The target is an aspartate kinase from Archangiaceae.

Target sequence: MHTITGLGGVNRRQVMKFGGAALATAARIRSAAARIGAEFSRGHQVIAVVSAMGDETDRLVELAAQLSSETAHAEVDAVLAAGEQVSAGLMALALQQFGIRARSFLASQIRIRTDGCFGNAGIVEIETARLEASLSRGELPVVAGFQGVDAEERLVTLGRGGSDMTAVALAVSLRADACELFKDVDGVFAEDPRRNPHARKLERISYEQMDALVRAGAQVLQRSAVQLAARHGVRLHVRSAFHEESGTWVGHDETELPLNPTHHLQKEVA

Starting minibinder: DDDDFDDDDIDEMVKELKKRFPDLSEEEARKIVKLFVNEDFRELFKLLVAGDPDIFERILMLLFSLDYKRQNQ

Backbone model:
């Protein structure tokens, strides 16, 4: 079945990012690998992005604090970045158990270049050649999130939400069709579900609406990640790591709510 | 050894798999579960993808969930 299929988008490129809760145990890593494997088996090119396992970054912060009072330091970042090295290797091993040619990549191996601000670096550029070559060989790259390099190729970390930023920046640099962010929530809600248990999950939301929610205090996405995705037209899918239900799509013209509260009734009349 | 599956574990996993996926025969469900417990993931992936890749994720997520629950009782 190598003939041209009908409309475009049948063979897609996707970035799939898994947060620490999704990777907290070997069993959860295998479950995430199954989700990645399912997309790969559909013929898509897939790039996986991983956070550190569970609360490992917090553990490493605490460990480094026992030996230094400085938090913005090259060696602190070297310690913190180790968490994603572990999870990237373990995810690659889990995918290989399924017979998938998975390969881990650290930020230094692909050159995720940054401004060099230890503990809170911003991504400047991602060199894509090694990832493109891996994809062309039919491999599945597993990229360690949260990491980058400075001008001297020292490890830096990207700060809060850094693995989401890794995923979105990769989707931009590789011209991916979608960026899926697997989290410990079902998606984006119109209001805080902790305060209103009847709060409704949004199926589709625009970049502008998502930006407004983030400015109002929503923590499901970092503002810089939303802005980067909006600037380059990368569709985001915020979804649960723990079940197969779809989450919230964020895009240019993704308006879920009806234009008029009586729109449903008008449809039935028309 | 604490993580080993006994016959009761296998029977329970087969039962739960058939409940969630009623189109599976007893023989098919048991084959899937035995591949899973033997960690023959290459053959398990190959089997499930060849059948219906859209249900692959659902089956494996169920099996990993059942294993996690068993280990944490």
């Amino acid at each position: 079945m190598h003939t041209i299929t009908g409309l475009g988008g049948v063979n897609r490129r996707q970035v799939m990012k898994f947060g620490g809760a999704a990777l907290a145990t070997a069993a959860r890593i295998r479950s995430a690998a199954a989700r990645i494997g399912a997309e790969f088996s559909r013929g898509h090119q897939v790039i996986a992005v991983v956070s550190a396992m569970g609360d490992e970054t917090d553990r490493l912060v605490e460990l480094a604090a026992q030996l230094s009072s400085e938090t913005a330091h090259a060696e602190v970042d070297a310690v913190l970045a180790a968490g994603e090295q572990v999870s990237a290797g373990l995810m690659a091993l889990a995918l290989q158990q399924f017979g998938i040619r998975a390969r881990s990549f650290l930020a230094s191996q692909i050159r995720i270049r940054t401004d060099g601000c230890f503990g809170n670096a911003g991504i400047v550029e991602i060199e894509t050649a090694r990832l493109e070559a891996s994809l062309s060989r039919g491999e599945l790259p597993v990229v360690a999130g949260f990491q980058g390099v400075d001008a001297e190729e020292r490890l830096v970390t990207l700060g809060r939400g850094g693995s989401d930023m890794t995923a979105v920046a990769l989707a931009v640099s590789l011209r991916a069709d979608a960026c899926e962010l697997f989290k410990d929530v079902d998606g984006v809600f119109a209001e805080d579900p902790r305060r209103n248990p009847h709060a409704r999950k949004l199926e589709r939301i625009s970049y502008e609406q998502m930006d407004a929610l983030v400015r109002a205090g929503a923590q499901v996405l970092q503002r810089s990640a939303v802005q980067l995705a909006a600037r380059h037209g990368v569709r985001l899918h915020v979804r649960s790591a723990f079940h197969e239900e779809s989450g919230t799509w964020v895009g240019h013209d993704e308006t879920e709510l009806p234009l008029n509260p009586t729109h449903h009734l008008q449809k039935e009349v028309a | 050894d604490d993580d080993d599956f006994d016959d009761d574990d296998i029977d329970e996993m087969v039962k739960e798999l058939k409940k969630r996926f009623p189109d599976l025969s007893e023989e098919e469900a048991r084959k899937i579960v035995k591949l899973f417990v033997n960690e023959d993931f290459r053959e398990l992936f190959k089997l499930l993808v060849a059948g219906d890749p859209d249900i692959f994720e659902r089956i494996l997520m169920l099996l990993f969930s059942l294993d996690y629950k068993r280990q944490n009782q």

All structures and outcomes here are model predictions, with no experimental testing behind them.

The first design makes the binder mutations F41Y+R42D+F45L+P53E. In the starting design, our baseline, F41 rests against target R30, Q97 and F98, and F45 against target G37, F98 and I100. Binder R42 forms a backbone hydrogen bond with target Q97 and touches G99, while P53 only grazes target A38, S41 and R42.

Predicted affinity falls, and the mutations are dropped. The binder has no reliable placement, so the contacts cannot show which change is responsible.

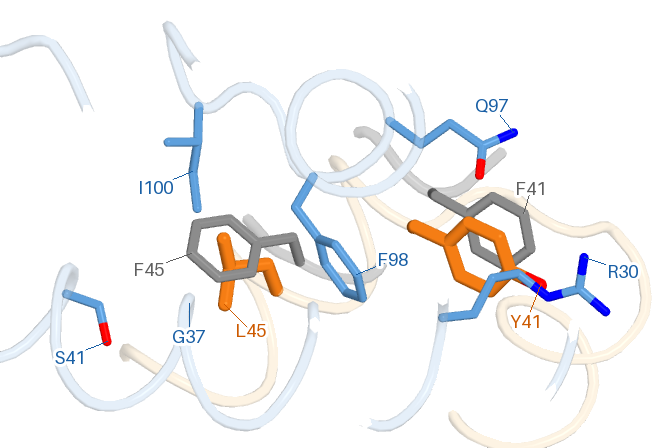
F45L and F41Y near target R30, F98 and I100, with old side chains in gray, new ones in orange and target residues in blue. The close-ups each come from a single predicted structure, whose polar contacts are dashed; a bond that most other predictions lack is treated as absent in the text.

Next comes F56A+E57D. Binder F56 lies against target A34 and A38, and E57 forms a salt bridge with target R35.

Predicted affinity is about level, so the baseline stays. A56 makes no lasting contact, and D57 touches target R35 and A38 without the salt bridge. These losses do not explain the unchanged result, though they suggest that neither original side chain is essential.

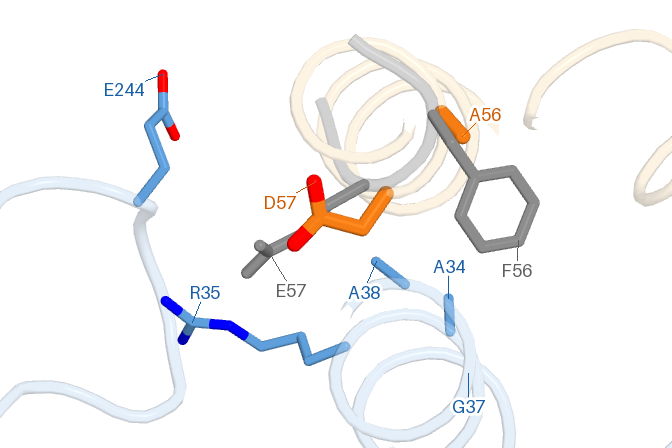
E57D and F56A beside target A34, R35 and A38.

F41Y+F45L changes just the two binder phenylalanines that share target F98.

The pair is computed to be neutral and is not kept. Y41 retains the old ring's partners, while L45 holds target F98 and I100 but loses G37. Binder F56, L60 and M61 also lose some packing. Since this pair is tolerated, the first design's decline probably involves R42D, P53E or both.

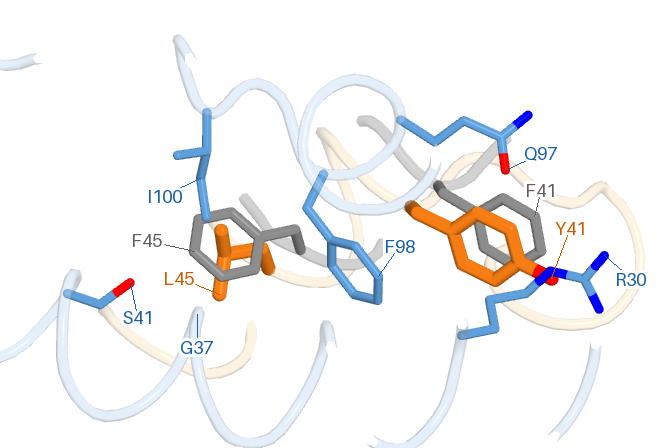
F45L and F41Y with target R30, G37, F98 and I100.

In V49I+D54F, the binder valine being replaced touches target S41, and the aspartate forms a salt bridge with target R42.

This design is predicted to bind worse and is set aside. Its position on the target is uncertain. Phenylalanine cannot pair with arginine's charge, and isoleucine may crowd S41, but the two effects cannot be separated.

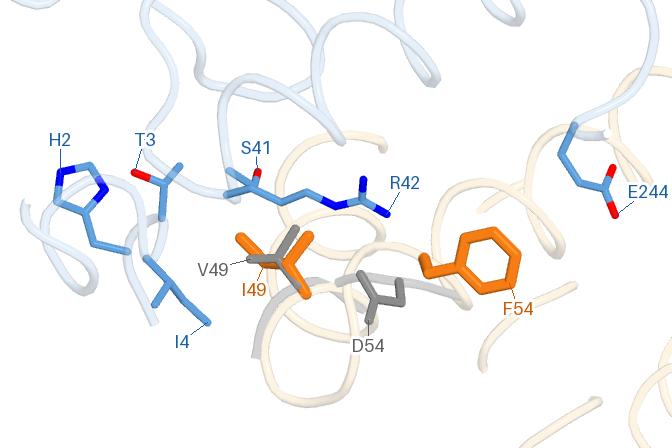
D54F and V49I near target S41 and R42.

E57L+F64Y replaces the binder's salt-bridge partner for target R35, along with the ring that sits on target R30 and S31.

By the score it is on a par with the baseline, which stays. The modelled arrangement is unreliable, so this is only weak evidence that either change is harmless.

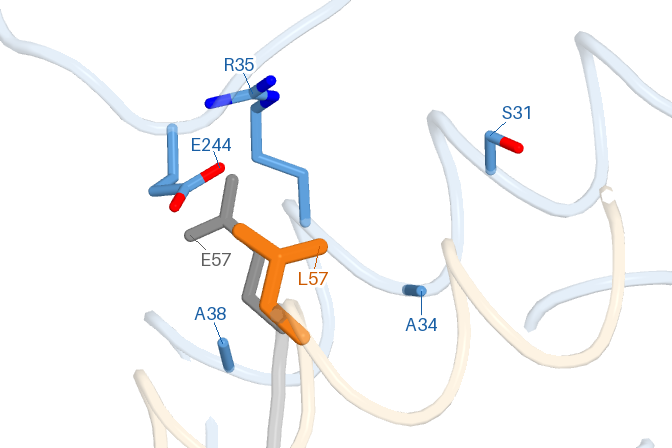
E57L beside target A34, R35 and A38.

F41G+F45I+L60M+M61S alters a broad hydrophobic patch on the binder. F41, F45 and L60 all touch target F98, L60 also meets A34, and M61 lies against target R35, F242 and H243.

The combination is computed to be unfavorable and is discarded. No dependable binding geometry emerges. Glycine and serine remove much nonpolar surface, and glycine also tends to weaken helices, which makes them plausible culprits.

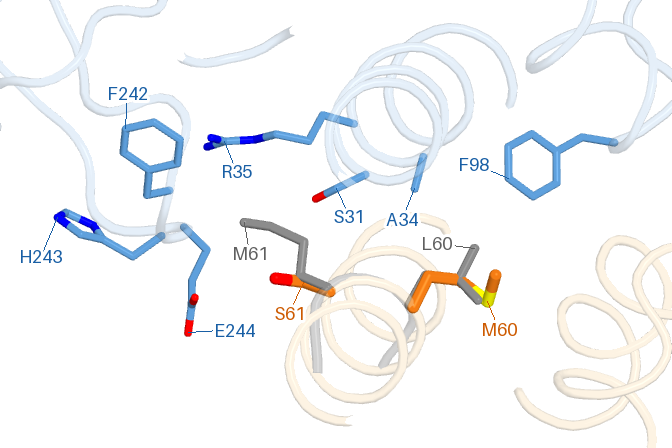
M61S and L60M laid onto the baseline's pose, near target A34, R35, F98 and F242.

E57D+M61A shortens two binder side chains that touch target R35, with M61 also reaching F242 and H243.

The mutations are predicted to destabilize the complex, and the baseline holds. New contacts cannot be assigned with confidence. E57D was tolerated alongside F56A, so suspicion falls on alanine being too small to fill position 61.

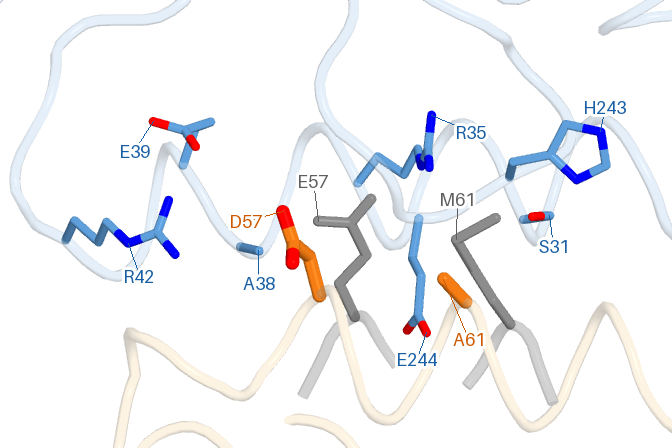
E57D and M61A near target R35, H243 and E244.

Then comes E39L+R42K+D54S+F64E. Binder E39 is a loop residue with no regular partner, and binder R42 meets target Q97 and G99. D54 pairs with the target's own R42, while F64 covers target R30 and S31.

The design is inferior by the score and goes no further. The model cannot settle on a placement. Giving up a salt bridge at 54 and an aromatic ring at 64 could each be costly.

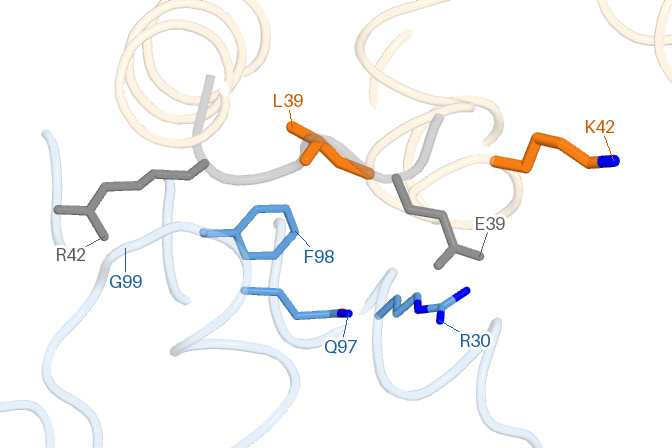
R42K and E39L laid onto the baseline's pose, with target R30, Q97, F98 and G99.

F41Y+F45R returns to the binder rings around target F98, with F41 also touching R30 and Q97, and F45 touching G37 and I100.

Predicted affinity rises, and this becomes the baseline. Y41 keeps the same neighbors. R45 still lies against target F98 and I100, and adds hydrogen bonds to target S41 and the backbone of F98. Elsewhere, binder E57 gains a salt bridge with target R42, while F56 loses target A34.

The comparison with the neutral F41Y+F45L points to arginine as the useful change. Its long stem apparently supplies the packing that phenylalanine or leucine offers, while its tip reaches polar groups that neither can bond with.

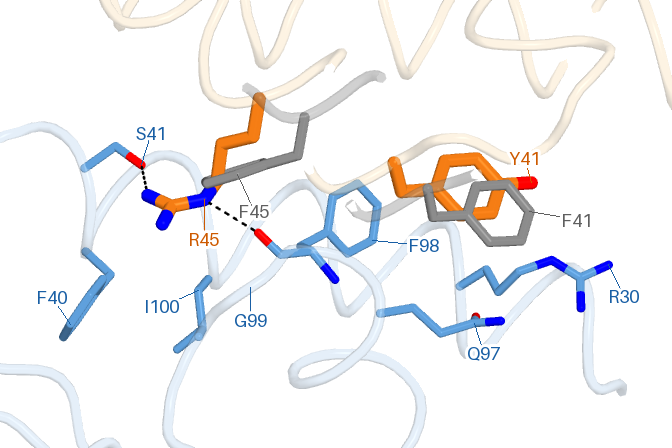
F45R and F41Y with target S41, Q97, F98 and I100.

On this baseline we have Y41W+V49M+P53D+F64Q. Binder Y41 contacts target R30, Q97 and F98. V49 touches target S41, P53 touches target R42, and F64 sits on target R30 and S31.

Predicted affinity falls sharply, so nothing carries forward. The binder's location is unresolved. Extra bulk at 41 or 49, or the loss of the proline or the ring at 64, could all contribute.

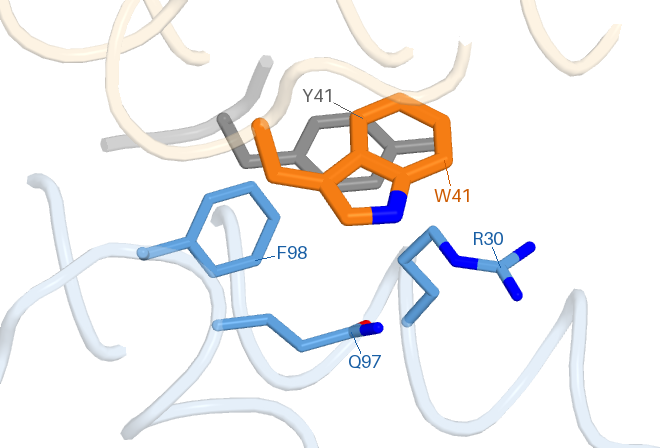
Y41W beside target R30, Q97 and F98.

K18R+V49F combines a change at a binder lysine that has no persistent target contact with a replacement of the valine next to target S41.

It is predicted to bind much worse and is dropped. There is no trustworthy geometry to inspect, but lysine to arginine is a mild swap, making the large ring at 49 the likelier cause.

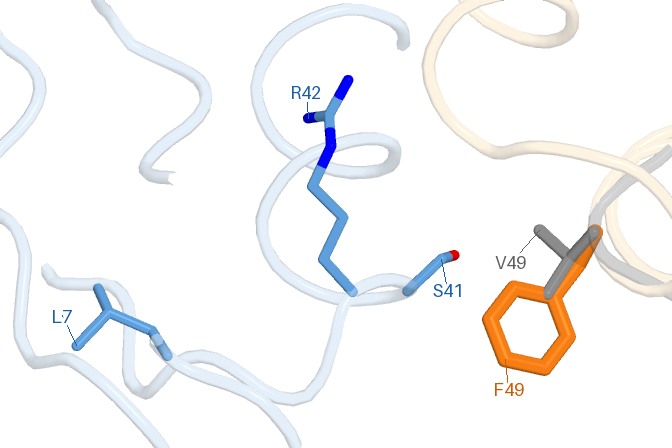
V49F near target L7, S41 and R42.

V49W+D54M+L60R+M61Y changes the binder's contacts with target S41 (V49), R42 (D54), A34 and F98 (L60), and R35, F242 and H243 (M61).

The set is computed to be strongly unfavorable, leaving the baseline in place. The complex is poorly defined. The mutations add large rings, remove a salt bridge and put a charge at a nonpolar contact, so no single one can be blamed.

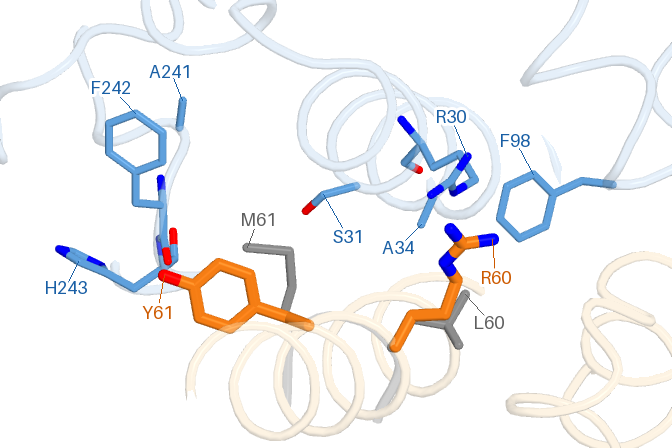
M61Y and L60R laid onto the baseline's pose, near target A34, F98, F242 and H243.

K34E+V49F reverses the charge of binder K34, which has no stable target partner, and again replaces the valine touching target S41.

The design is far inferior by the score and is not kept. Again the placement is uncertain. V49F has now accompanied a large decline with two different companion mutations, suggesting that there is little room beside S41.

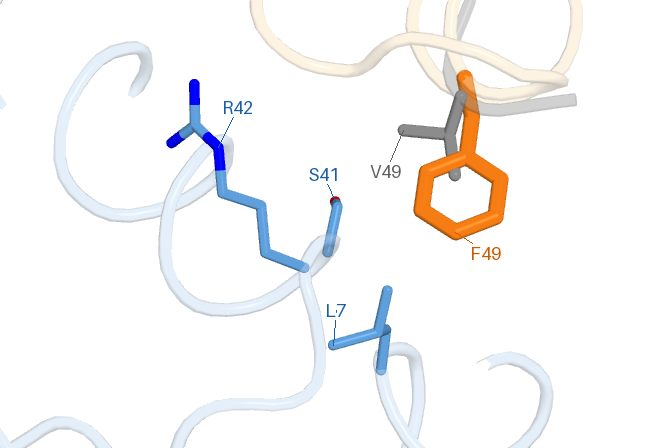
V49F with target L7, S41 and R42.

R42K+L60M changes the binder arginine that meets target Q97 and G99, and the leucine lying against target A34 and F98.

The pair is predicted to stabilize the complex and becomes the baseline. K42 preserves the backbone hydrogen bond to Q97 and the G99 contact, and now touches F98 too. M60 keeps leucine's partners. These flexible, unbranched side chains may fit better around F98, though their contributions are not separable. Both appeared in discarded designs, a reminder that a group's result is no verdict on each member.

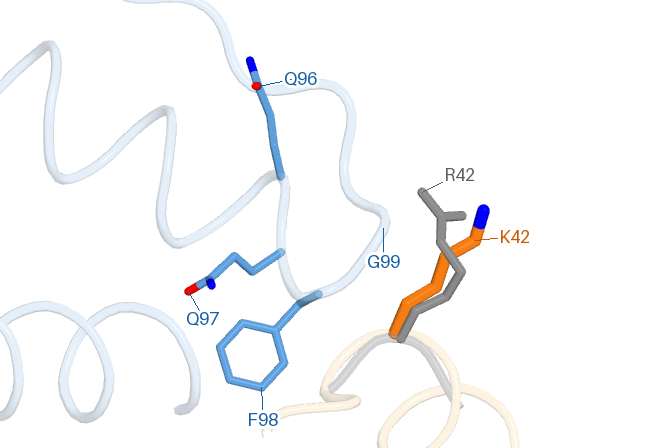
R42K beside target Q97, F98 and G99.

In E39G+M61I+D67E+Y68D, binder E39 and D67 start without consistent target contacts. M61 touches target R35, F242 and H243, and Y68 just brushes target R28.

Predicted affinity rises, and the mutations are kept. G39 still has no steady partner. I61 holds target R35 and H243, trading F242 for E244. E67 touches target A27 and forms a salt bridge with R30, while D68 forms one with target R28 and hydrogen-bonds to T25. Binder E57 also gains packing on target R35, and F64 on target F98. The acids reaching the target's arginines offer an appealing explanation, but no mutation is isolated.

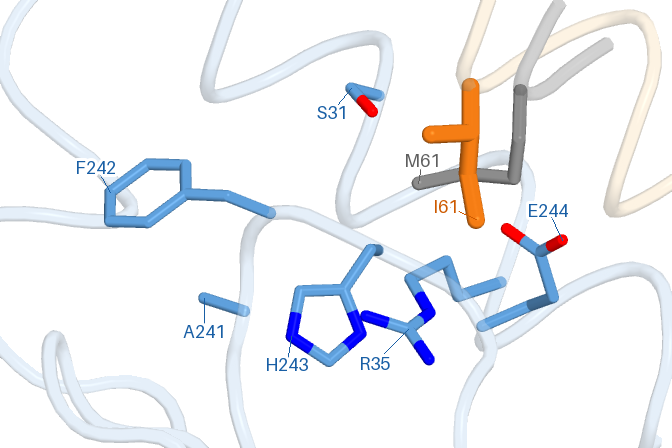
M61I near target R35, F242, H243 and E244.

That design is the best overall. It is predicted to bind far better than the start, with a confidently modelled interface, and carries E39G+F41Y+R42K+F45R+L60M+M61I+D67E+Y68D.

Final sequence: DDDDFDDDDIDEMVKELKKRFPDLSEEEARKIVKLFVNGDYKELRKLLVAGDPDIFERIMILLFSLEDKRQNQ

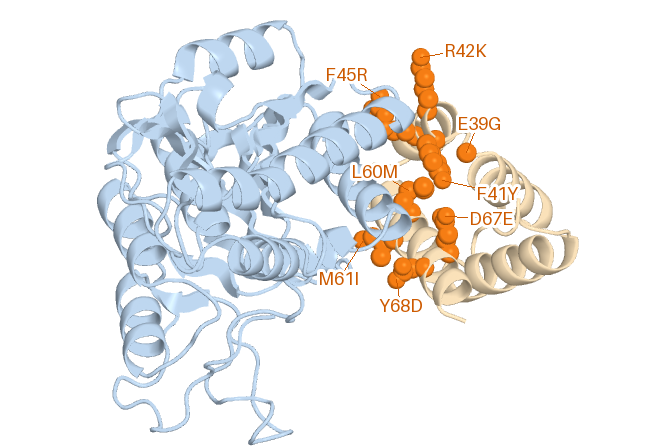
The final complex, with the target in pale blue, the binder in pale orange and side chains that differ from the start as orange spheres.

For this target, the predictions favor a binder that surrounds target F98 with aromatic rings at 41 and 64 and flexible chains such as lysine at 42 and methionine at 60. Arginine suits position 45, where it can both pack and form hydrogen bonds. Position 49 appears to need something as compact as valine, and 61 a substantial aliphatic side chain such as isoleucine.

Around that core, the favored design matches charges. Binder acids at 54, 57, 67 and 68 meet target R42, R35, R30 and R28, and binder R20 and R58 meet target E244. Positions 56 and 57 look comparatively forgiving. Although the evidence comes from combined mutations, the predictions argue against enlarging 49, shrinking 61, removing the acid at 54, stripping the rings from 41 or 64, or putting an acid at 53.